# A minibinder on the helical face of a DUF2630 family protein

The binder covers a surface formed by two helices of a DUF2630 family protein from a Solirubrobacterales bacterium. Leucine, valine and alanine side chains make a nonpolar strip along this surface, with charged residues and glutamines at its borders. Structures and outcomes alike are computed, not measured, with each effect taken from a comparison of predicted interfaces.

Target sequence: MTDERTLDRLLEHLRAQVAEARLLEREGAEPAEVEEHRRLVLRLQQQLAYAVRDLLTPTRRPPSARAIPTT

Starting design, a 78-residue minibinder: SEEEKIAKIFELLFKKMKKLLEEDFKEKKNEEAYKEMEEVGEEIKKIAKKSGPPNPEIIHKAARGFLAFFVYILYNVD

In silico complex, binder last:
């Protein structure tokens, strides 16, 4: 279930990963390590895009891990 | 309407991005970044409106573009 808090968390994570990638580049970190963070940024962008889509087209969720069936 | 829901979601996303940029930048640079983000947001709303009923794939792509632009701005802090 996607909500506003999910957007907040993902945006904070995205910002943090960009900052970390910049720090690693400034410190001359190994190219592979920098690339790992770049991949994380791309994954977070994708997760955020799905979160935005879900807010606009929410899937009805059946009762699952935490819900008690009411029918 | 669905166009209003789309506009509200992207406006919410913009407000959250603006808040984070205010924490990272400070003054003049943030103003230009906000203006660019707002212009991108308006283009996204036009595309969604032109597409007729909201298409989840188009919304996802538009969000990816907006987020990529946000990352670009974050990368150019100072």
């Amino acid at each position: 279930m996607t909500d506003e808090r999910t957007l907040d968390r993902l945006l904070e994570h995205l910002r943090a990963q960009v900052a970390e990638a910049r720090l690693l580049e400034r410190e001359g970190a190994e190219p592979a390590e920098v690339e790992e963070h770049r991949r994380l940024v791309l994954r977070l962008q994708q997760q955020l895009a799905y979160a935005v889509r879900d807010l606009l087209t929410p899937t009805r969720r059946p009762p699952s891990a935490r819900a008690i069936p009411t029918t | 309407s669905e166009e209003e829901k789309i506009a509200k979601i992207f406006e919410l996303l913009f407000k959250k991005m603006k808040k984070l940029l205010e924490e990272d930048f400070k003054e003049k640079k943030n103003e230009e970044a906000y203006k660019e983000m707002e212009e991108v947001g308006e283009e996204i709303k036009k595309i969604a409106k032109k597409s007729g009923p909201p298409n989840p794939e188009i919304i996802h792509k538009a969000a990816r573009g907006f987020l990529a632009f946000f990352v670009y701005i974050l990368y150019n802090v100072d």

The binder meets the target with its first and third helices. From the first, L13, M17 and L20 gather around target L11, while K16 and D24 form salt bridges with target D8 and R15, respectively. The third runs from target R53, past target A49 and Q45, to target R22 and E25. Every substitution below is in the binder, and each mutant is made from, and compared with, the best design so far.

## The third helix at target Q45

The mutant R64→L, V71→T, D78→Q ranks higher than the starting design and is carried forward. Binder T71 exchanges valine's packing against target L14, V18, V41 and Q45 for a hydrogen bond to Q45. L64 keeps arginine's contacts with target Q46 and A49 and adds Q45, while Q78 reaches target R22. Binder H60 gains a hydrogen bond to target Q46, although backbone hydrogen bonds from binder A68, L74 and V77 are lost. No single substitution can be given the credit.

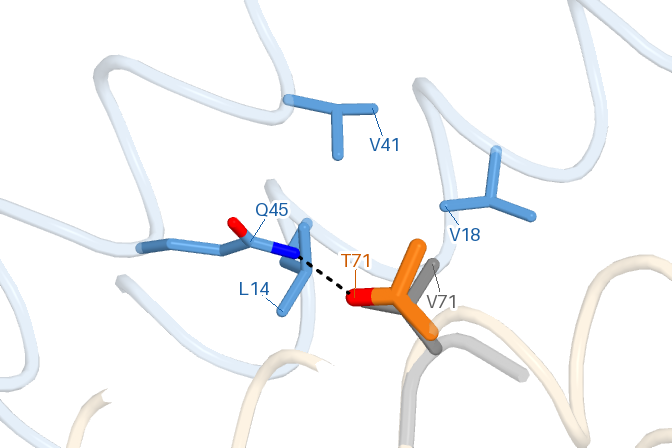
V71→T beside target L14, V18, V41 and Q45, with the old side chain in gray, the new one in orange and target residues in blue. Throughout, dashed lines are the polar contacts of just the one model drawn; the text follows the consensus of the predictions, so the two can differ.

T71→A alone reduces predicted binding, so threonine stays. Alanine has no hydroxyl to offer target Q45 and only grazes target V18, V41 and Q45. The bond from binder H60 to target Q46 also disappears. The site probably favors a side chain that both fills the space and pairs with the glutamine amide.

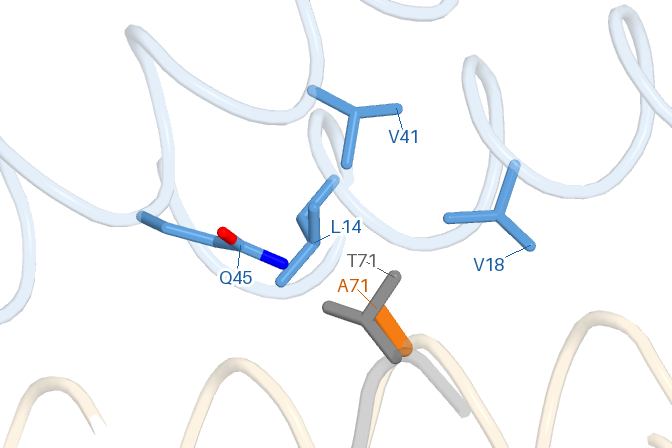
T71→A with target L14, V18, V41 and Q45.

## The region around target L11 and R15

Combining L20→F, I59→L and Y75→E gives a mutant that ranks far lower. No reliable binding arrangement emerges, so only the old contacts can be read. Binder L20 lies against target L11 and R15, I59 against target L56, and Y75 against target V18 and R22, with a hydrogen bond to target E25. A glutamate at position 75 would remove the ring and could repel that acidic partner.

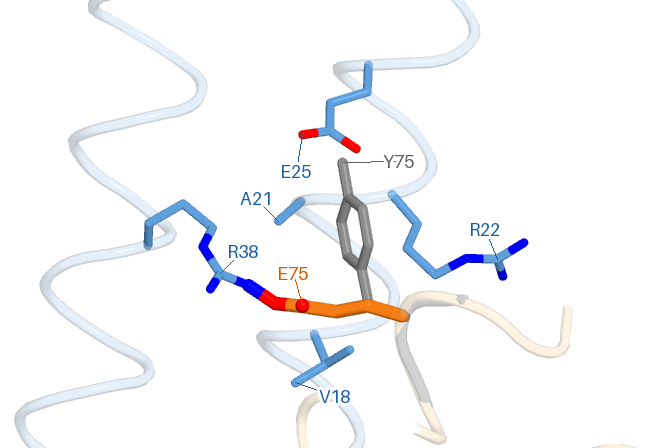
Y75→E with target V18, A21, R22, E25 and R38.

With L20→F, P54→A and E57→K, predicted binding is greatly reduced. The binder's placement is again uncertain. In the best design so far, binder P54 has no lasting target contact and E57 only brushes target R53. Suspicion therefore falls on position 20, where a rigid ring may fit poorly, though losing a loop proline could also matter.

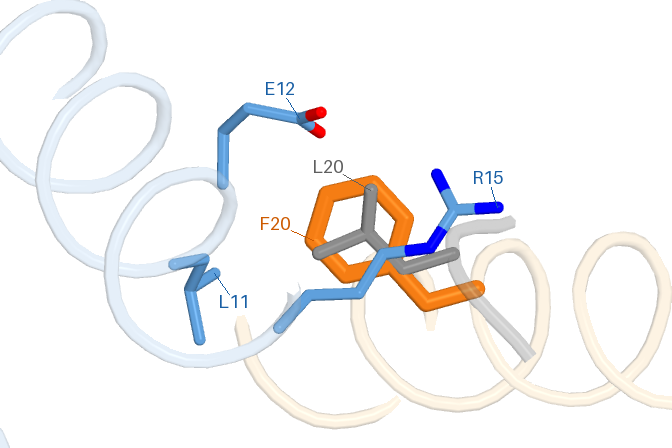
L20→F with target L11, E12 and R15.

The mutant L20→F, P56→N, A63→Y ranks far lower and yields no well-defined complex. Binder P56 normally rests on target R53, and the small A63 sits against target A49 and V52, where tyrosine would probably be crowded. L20→F is common to this mutant and the preceding two, which suggests a preference for leucine without isolating it.

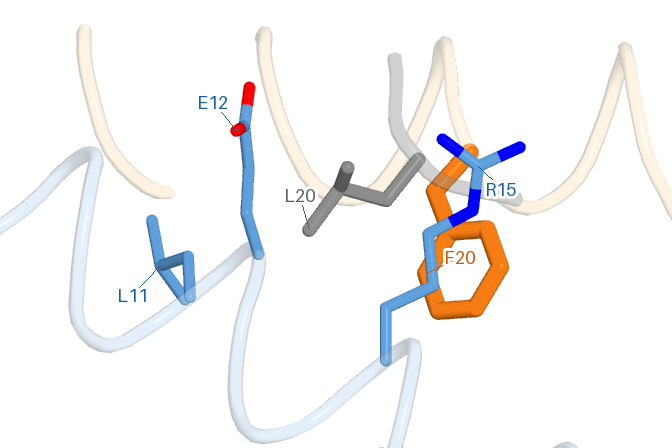
Target L11, E12 and R15 around the L20→F substitution.

On its own, D24→T improves predicted binding and is kept. Aspartate's salt bridge to target R15 gives way to a faint contact from threonine, and binder L67 loses its contact with target A49. These losses do not explain the gain. One possibility is that an exposed salt bridge contributes little, because both charges are already well accommodated by water.

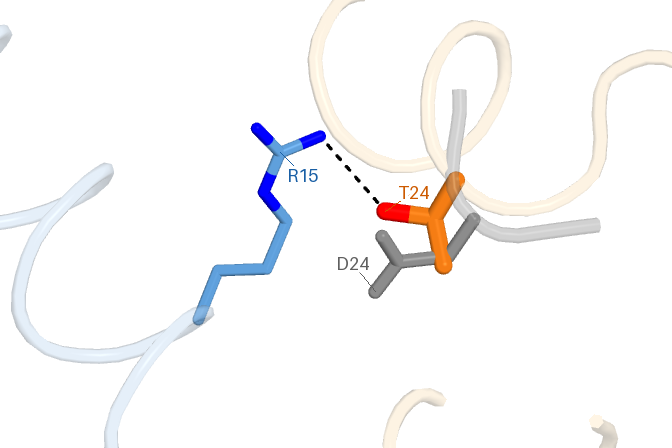
D24→T beside target R15.

## The two ends of the third helix

E3→K with P56→E ranks lower. Binder position 3 makes no lasting target contact in either form. E56 lies more fully against target R53 than proline does, and binder L67 regains target A49, so the contacts do not account for the decline. Proline often suits the first turn of a helix, and its loss may matter more than the added contact.

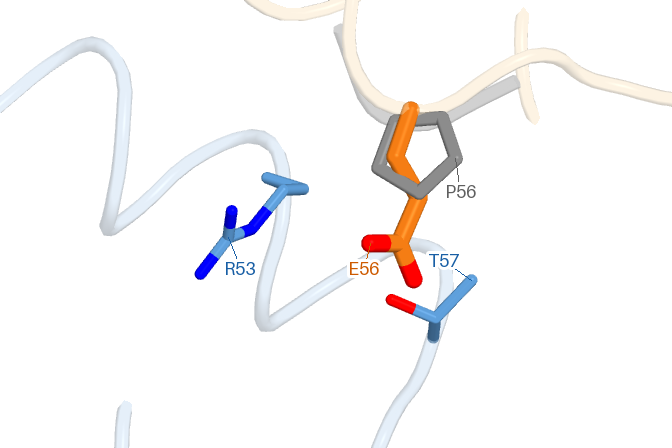
P56→E with target R53 and T57.

Together, P56→Q, L74→E and Y75→R sharply reduce predicted binding, and the binder cannot be placed with confidence. In the best design so far, L74 covers target R15 and V18, and Y75 covers target V18 and R22. Charged replacements would plausibly shield that valine less well, and R75 would lie near the like charge of target R22. The part played by binder Q56 is unresolved.

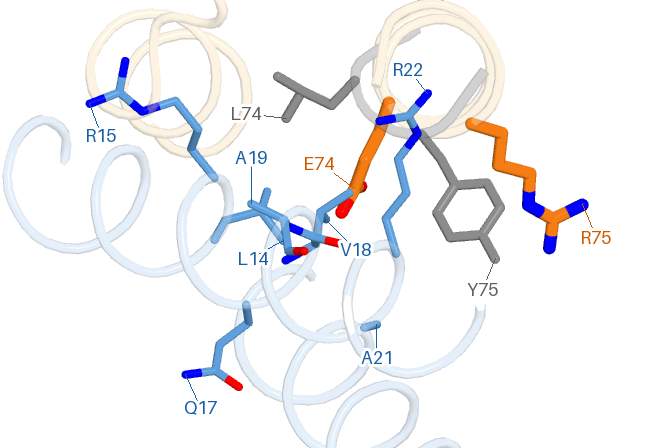
Y75→R and L74→E laid onto the earlier design's pose, with target L14, R15, Q17, V18, A19, A21 and R22.

## The first helix and neighboring contacts

The combination K16→R, L64→M, L74→W ranks far lower, with no dependable model of the complex. Binder K16 ordinarily lays its chain along target L7 and L11 and forms salt bridges with target E4 and D8. Arginine keeps the charge but changes its shape and reach. Tryptophan's bulk beside target R15 and V18, or methionine's flexibility beside target A49, could also be responsible.

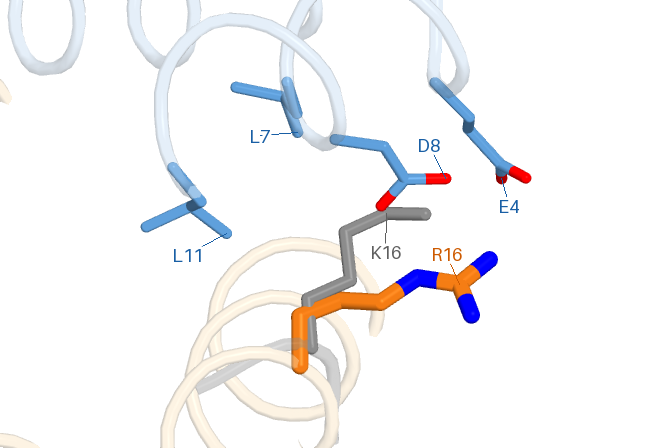
K16→R with target E4, L7, D8 and L11.

K5→R leaves predicted binding essentially unchanged and is not adopted here. Both side chains rest on target L56 and donate a hydrogen bond to its backbone, so they appear interchangeable in this setting.

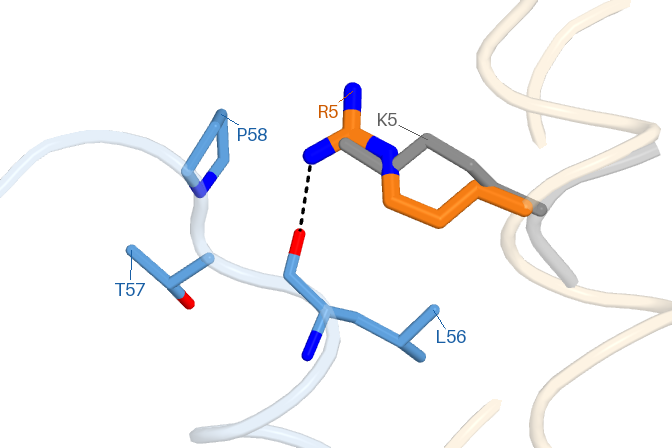
K5→R with target L56, T57 and P58.

The single substitution K16→Q ranks far lower, leaving the binder without a reliable position. Glutamine can form hydrogen bonds, but it is shorter than lysine and neutral, and cannot make the salt bridges to target E4 and D8. Here the effect belongs to one position. Lysine's pairing of a positive tip with a slender chain over target L7 and L11 is the likely reason it suits the site.

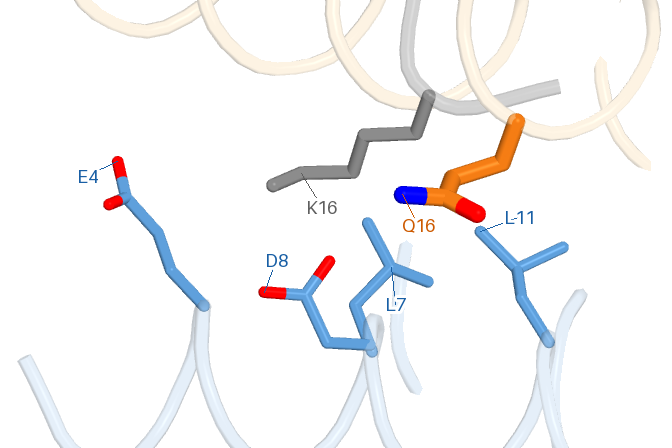
K16→Q with target E4, L7, D8 and L11.

For L12→V, A68→N and F70→I, predicted binding is greatly reduced, and the new contacts cannot be assigned. Beforehand, binder L12 touches target E4, A68 skims target Q45, and F70 covers target L11 and L14. Isoleucine may fail to span those leucines. Valine and asparagine also favor helices less than the residues they replace.

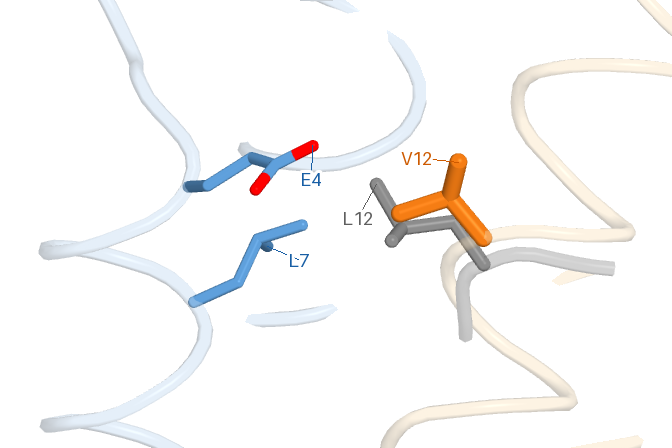
L12→V with target E4 and L7.

## The surface from target Q45 to L56

The mutant L12→Q, L67→F, Y75→L ranks far lower. Binder F67 adds target L11, A49 and V52 to the existing contacts with target Q45 and L48. However, Q12 leaves target E4, and L75 keeps target V18 but loses target R22 and the hydrogen bond to target E25. Binder L13, K16 and L20 also give up some packing. These losses seem to outweigh the gains, which include backbone bonds from binder L74 and V77 to target R22.

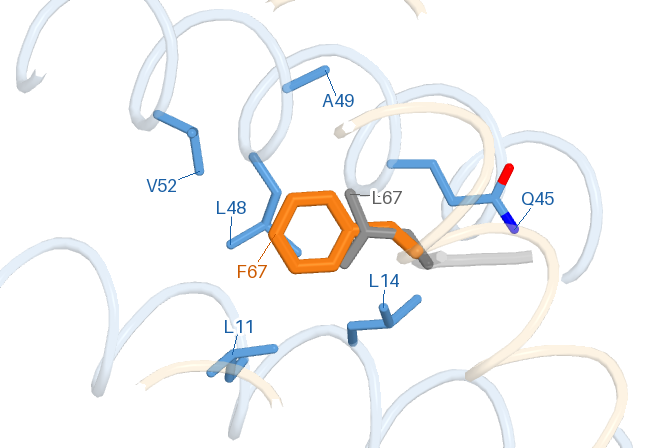
L67→F with target L11, L14, Q45, L48, A49 and V52.

I9→M, H60→W and L64→S together reduce predicted binding. Binder M9 preserves the contacts with target L55 and L56. W60 stays on target A49 and Y50 but lacks histidine's hydrogen bond to target Q46 and its contact with target R53. S64 hardly reaches target A49, whereas leucine covers target Q45, Q46 and A49. That lost coverage is a plausible cause, though tryptophan may contribute.

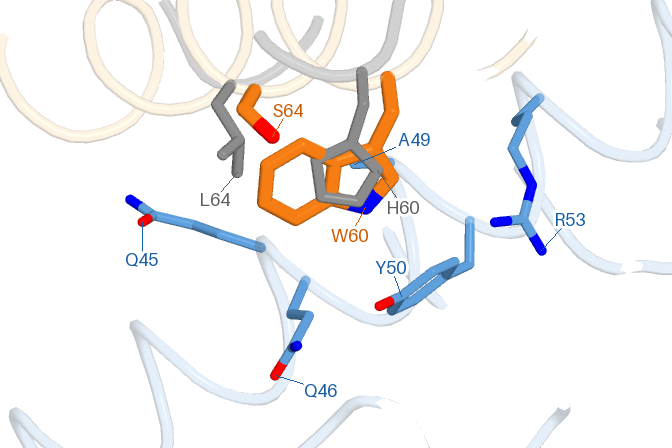
H60→W and L64→S with target Q45, Q46, A49, Y50 and R53.

A mutant carrying I9→L, P56→A and L67→T ranks lower. Its contacts offer no clear reason: binder L9 adds target V52, A56 settles on target R53, and T67 retains target Q45 and L48. Every mutant so far that replaces binder P56 ranks lower, although always with other substitutions present.

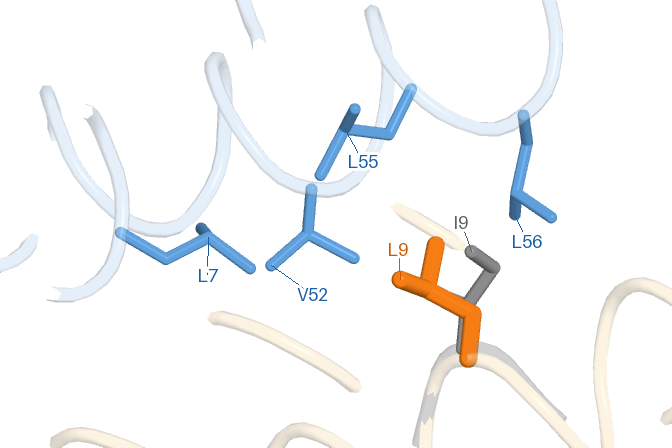
I9→L with target L7, V52, L55 and L56.

With M37→L and H60→F, predicted binding is improved, and both enter the best design so far. Binder F60 lies on target A49 and Y50 and gives up the hydrogen bond to target Q46. Binder I59 picks up target R53 and L67 regains target A49, while M17 loses target L11. A phenyl ring may suit this nonpolar patch better than histidine or the bulkier tryptophan. L37, in the binder's second helix, makes no lasting target contact but could act through the fold.

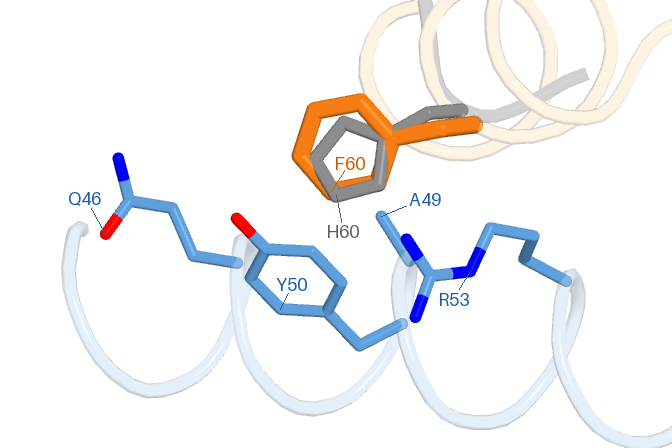
H60→F with target Q46, A49, Y50 and R53.

The set K5→R, F25→L, L67→T ranks higher and is carried forward. Binder K5 by now only brushes target L56, whereas R5 rests on it and hydrogen-bonds to the backbone of target L55 and L56. T67 keeps target Q45 and L48 but not A49, and L25 stays off the interface. Elsewhere, binder M17, Y75 and Q78 gain packing on target L11, E25 and A19, respectively, while L74 loses target V18. K5→R is neutral earlier and L67→T appears in a lower-ranked mutant, so the gain may reflect F25→L or the altered background.

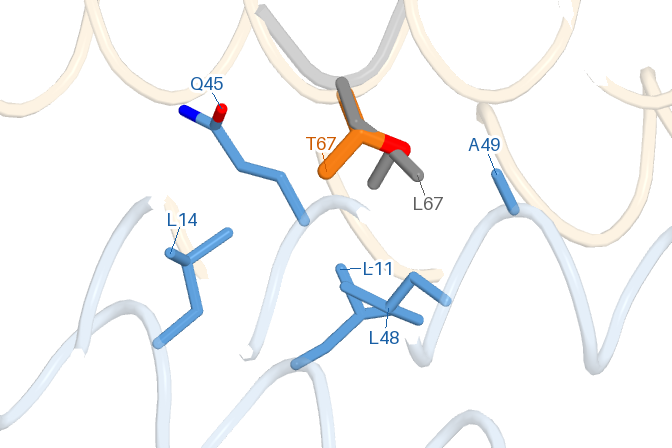
L67→T with target L11, L14, Q45, L48 and A49.

Introducing F10→L, N55→P and F66→L greatly reduces predicted binding. Binder F10 spans target V52 and L56, but the smaller leucine only grazes V52. Binder L20, P56 and I59 also lose contacts with target E12, T57 and R53, respectively. Binder positions 55 and 66 have no lasting target contact before or after, so any effect of theirs probably comes through the binder's own shape.

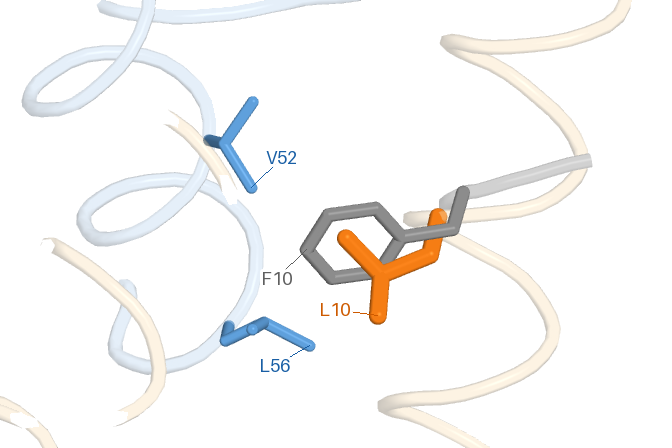
F10→L with target V52 and L56.

## The target's acidic patch and the binder's tail

The mutant K16→N, L74→W, Q78→N ranks far lower, and its mode of binding is undefined. Short, neutral asparagine cannot reproduce lysine's salt bridges to target E4 and D8, in line with the result for K16→Q. The other substitutions may also disturb the contact of binder L74 with target R15 and those of Q78 with target A19 and R26.

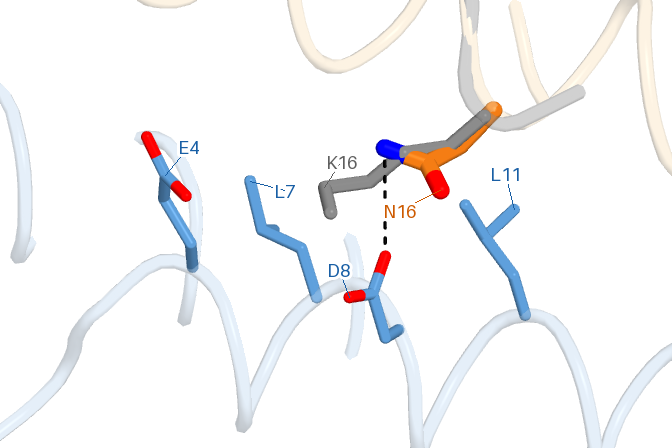
K16→N with target E4, L7, D8 and L11.

## The whole interface

The best design overall carries K5→R, D24→T, F25→L, M37→L, H60→F, R64→L, L67→T, V71→T and D78→Q. It ranks far higher than the starting design, and its interface is predicted with confidence.

Final sequence: SEEERIAKIFELLFKKMKKLLEETLKEKKNEEAYKELEEVGEEIKKIAKKSGPPNPEIIFKAALGFTAFFTYILYNVQ

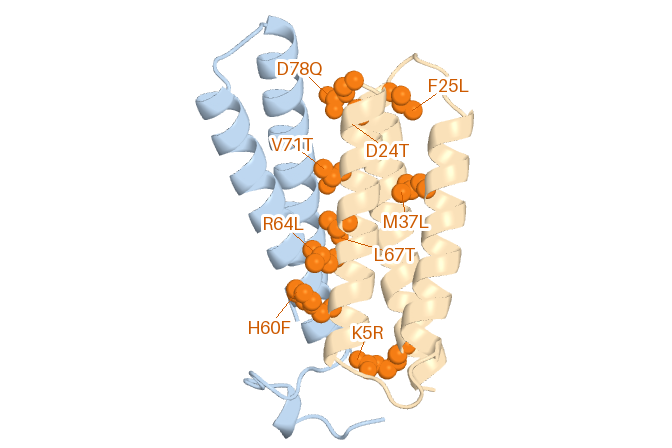
The final complex, with the target in pale blue, the binder in pale orange and side chains that differ from the start as orange spheres.

The predictions favor a binder that covers the nonpolar strip and places specific polar partners at its borders. Single substitutions give the clearest evidence: lysine at binder position 16 for target E4 and D8, threonine over alanine at 71 for target Q45, and threonine over aspartate at 24.

The other preferences are inferred from combined substitutions and modelled contacts. They include binder L20 and F70 around target L11, F10 against target V52 and L56, F60 on target A49 and Y50, and a small A63 beside a nonpolar L64. Toward the ends of the interface, the predictions favor keeping binder P56, an uncharged L74, and Y75, whose ring covers target V18 and R22 as it hydrogen-bonds to target E25. Binder position 5 accepts lysine or arginine, and position 67 leucine or threonine.

They disfavor neutralizing binder K16 and, less certainly, adding bulky rings at 20, 63 or 74, charges at 74 and 75, or smaller side chains at 10 and 70. An extra contact or salt bridge does not by itself ensure improved predicted binding.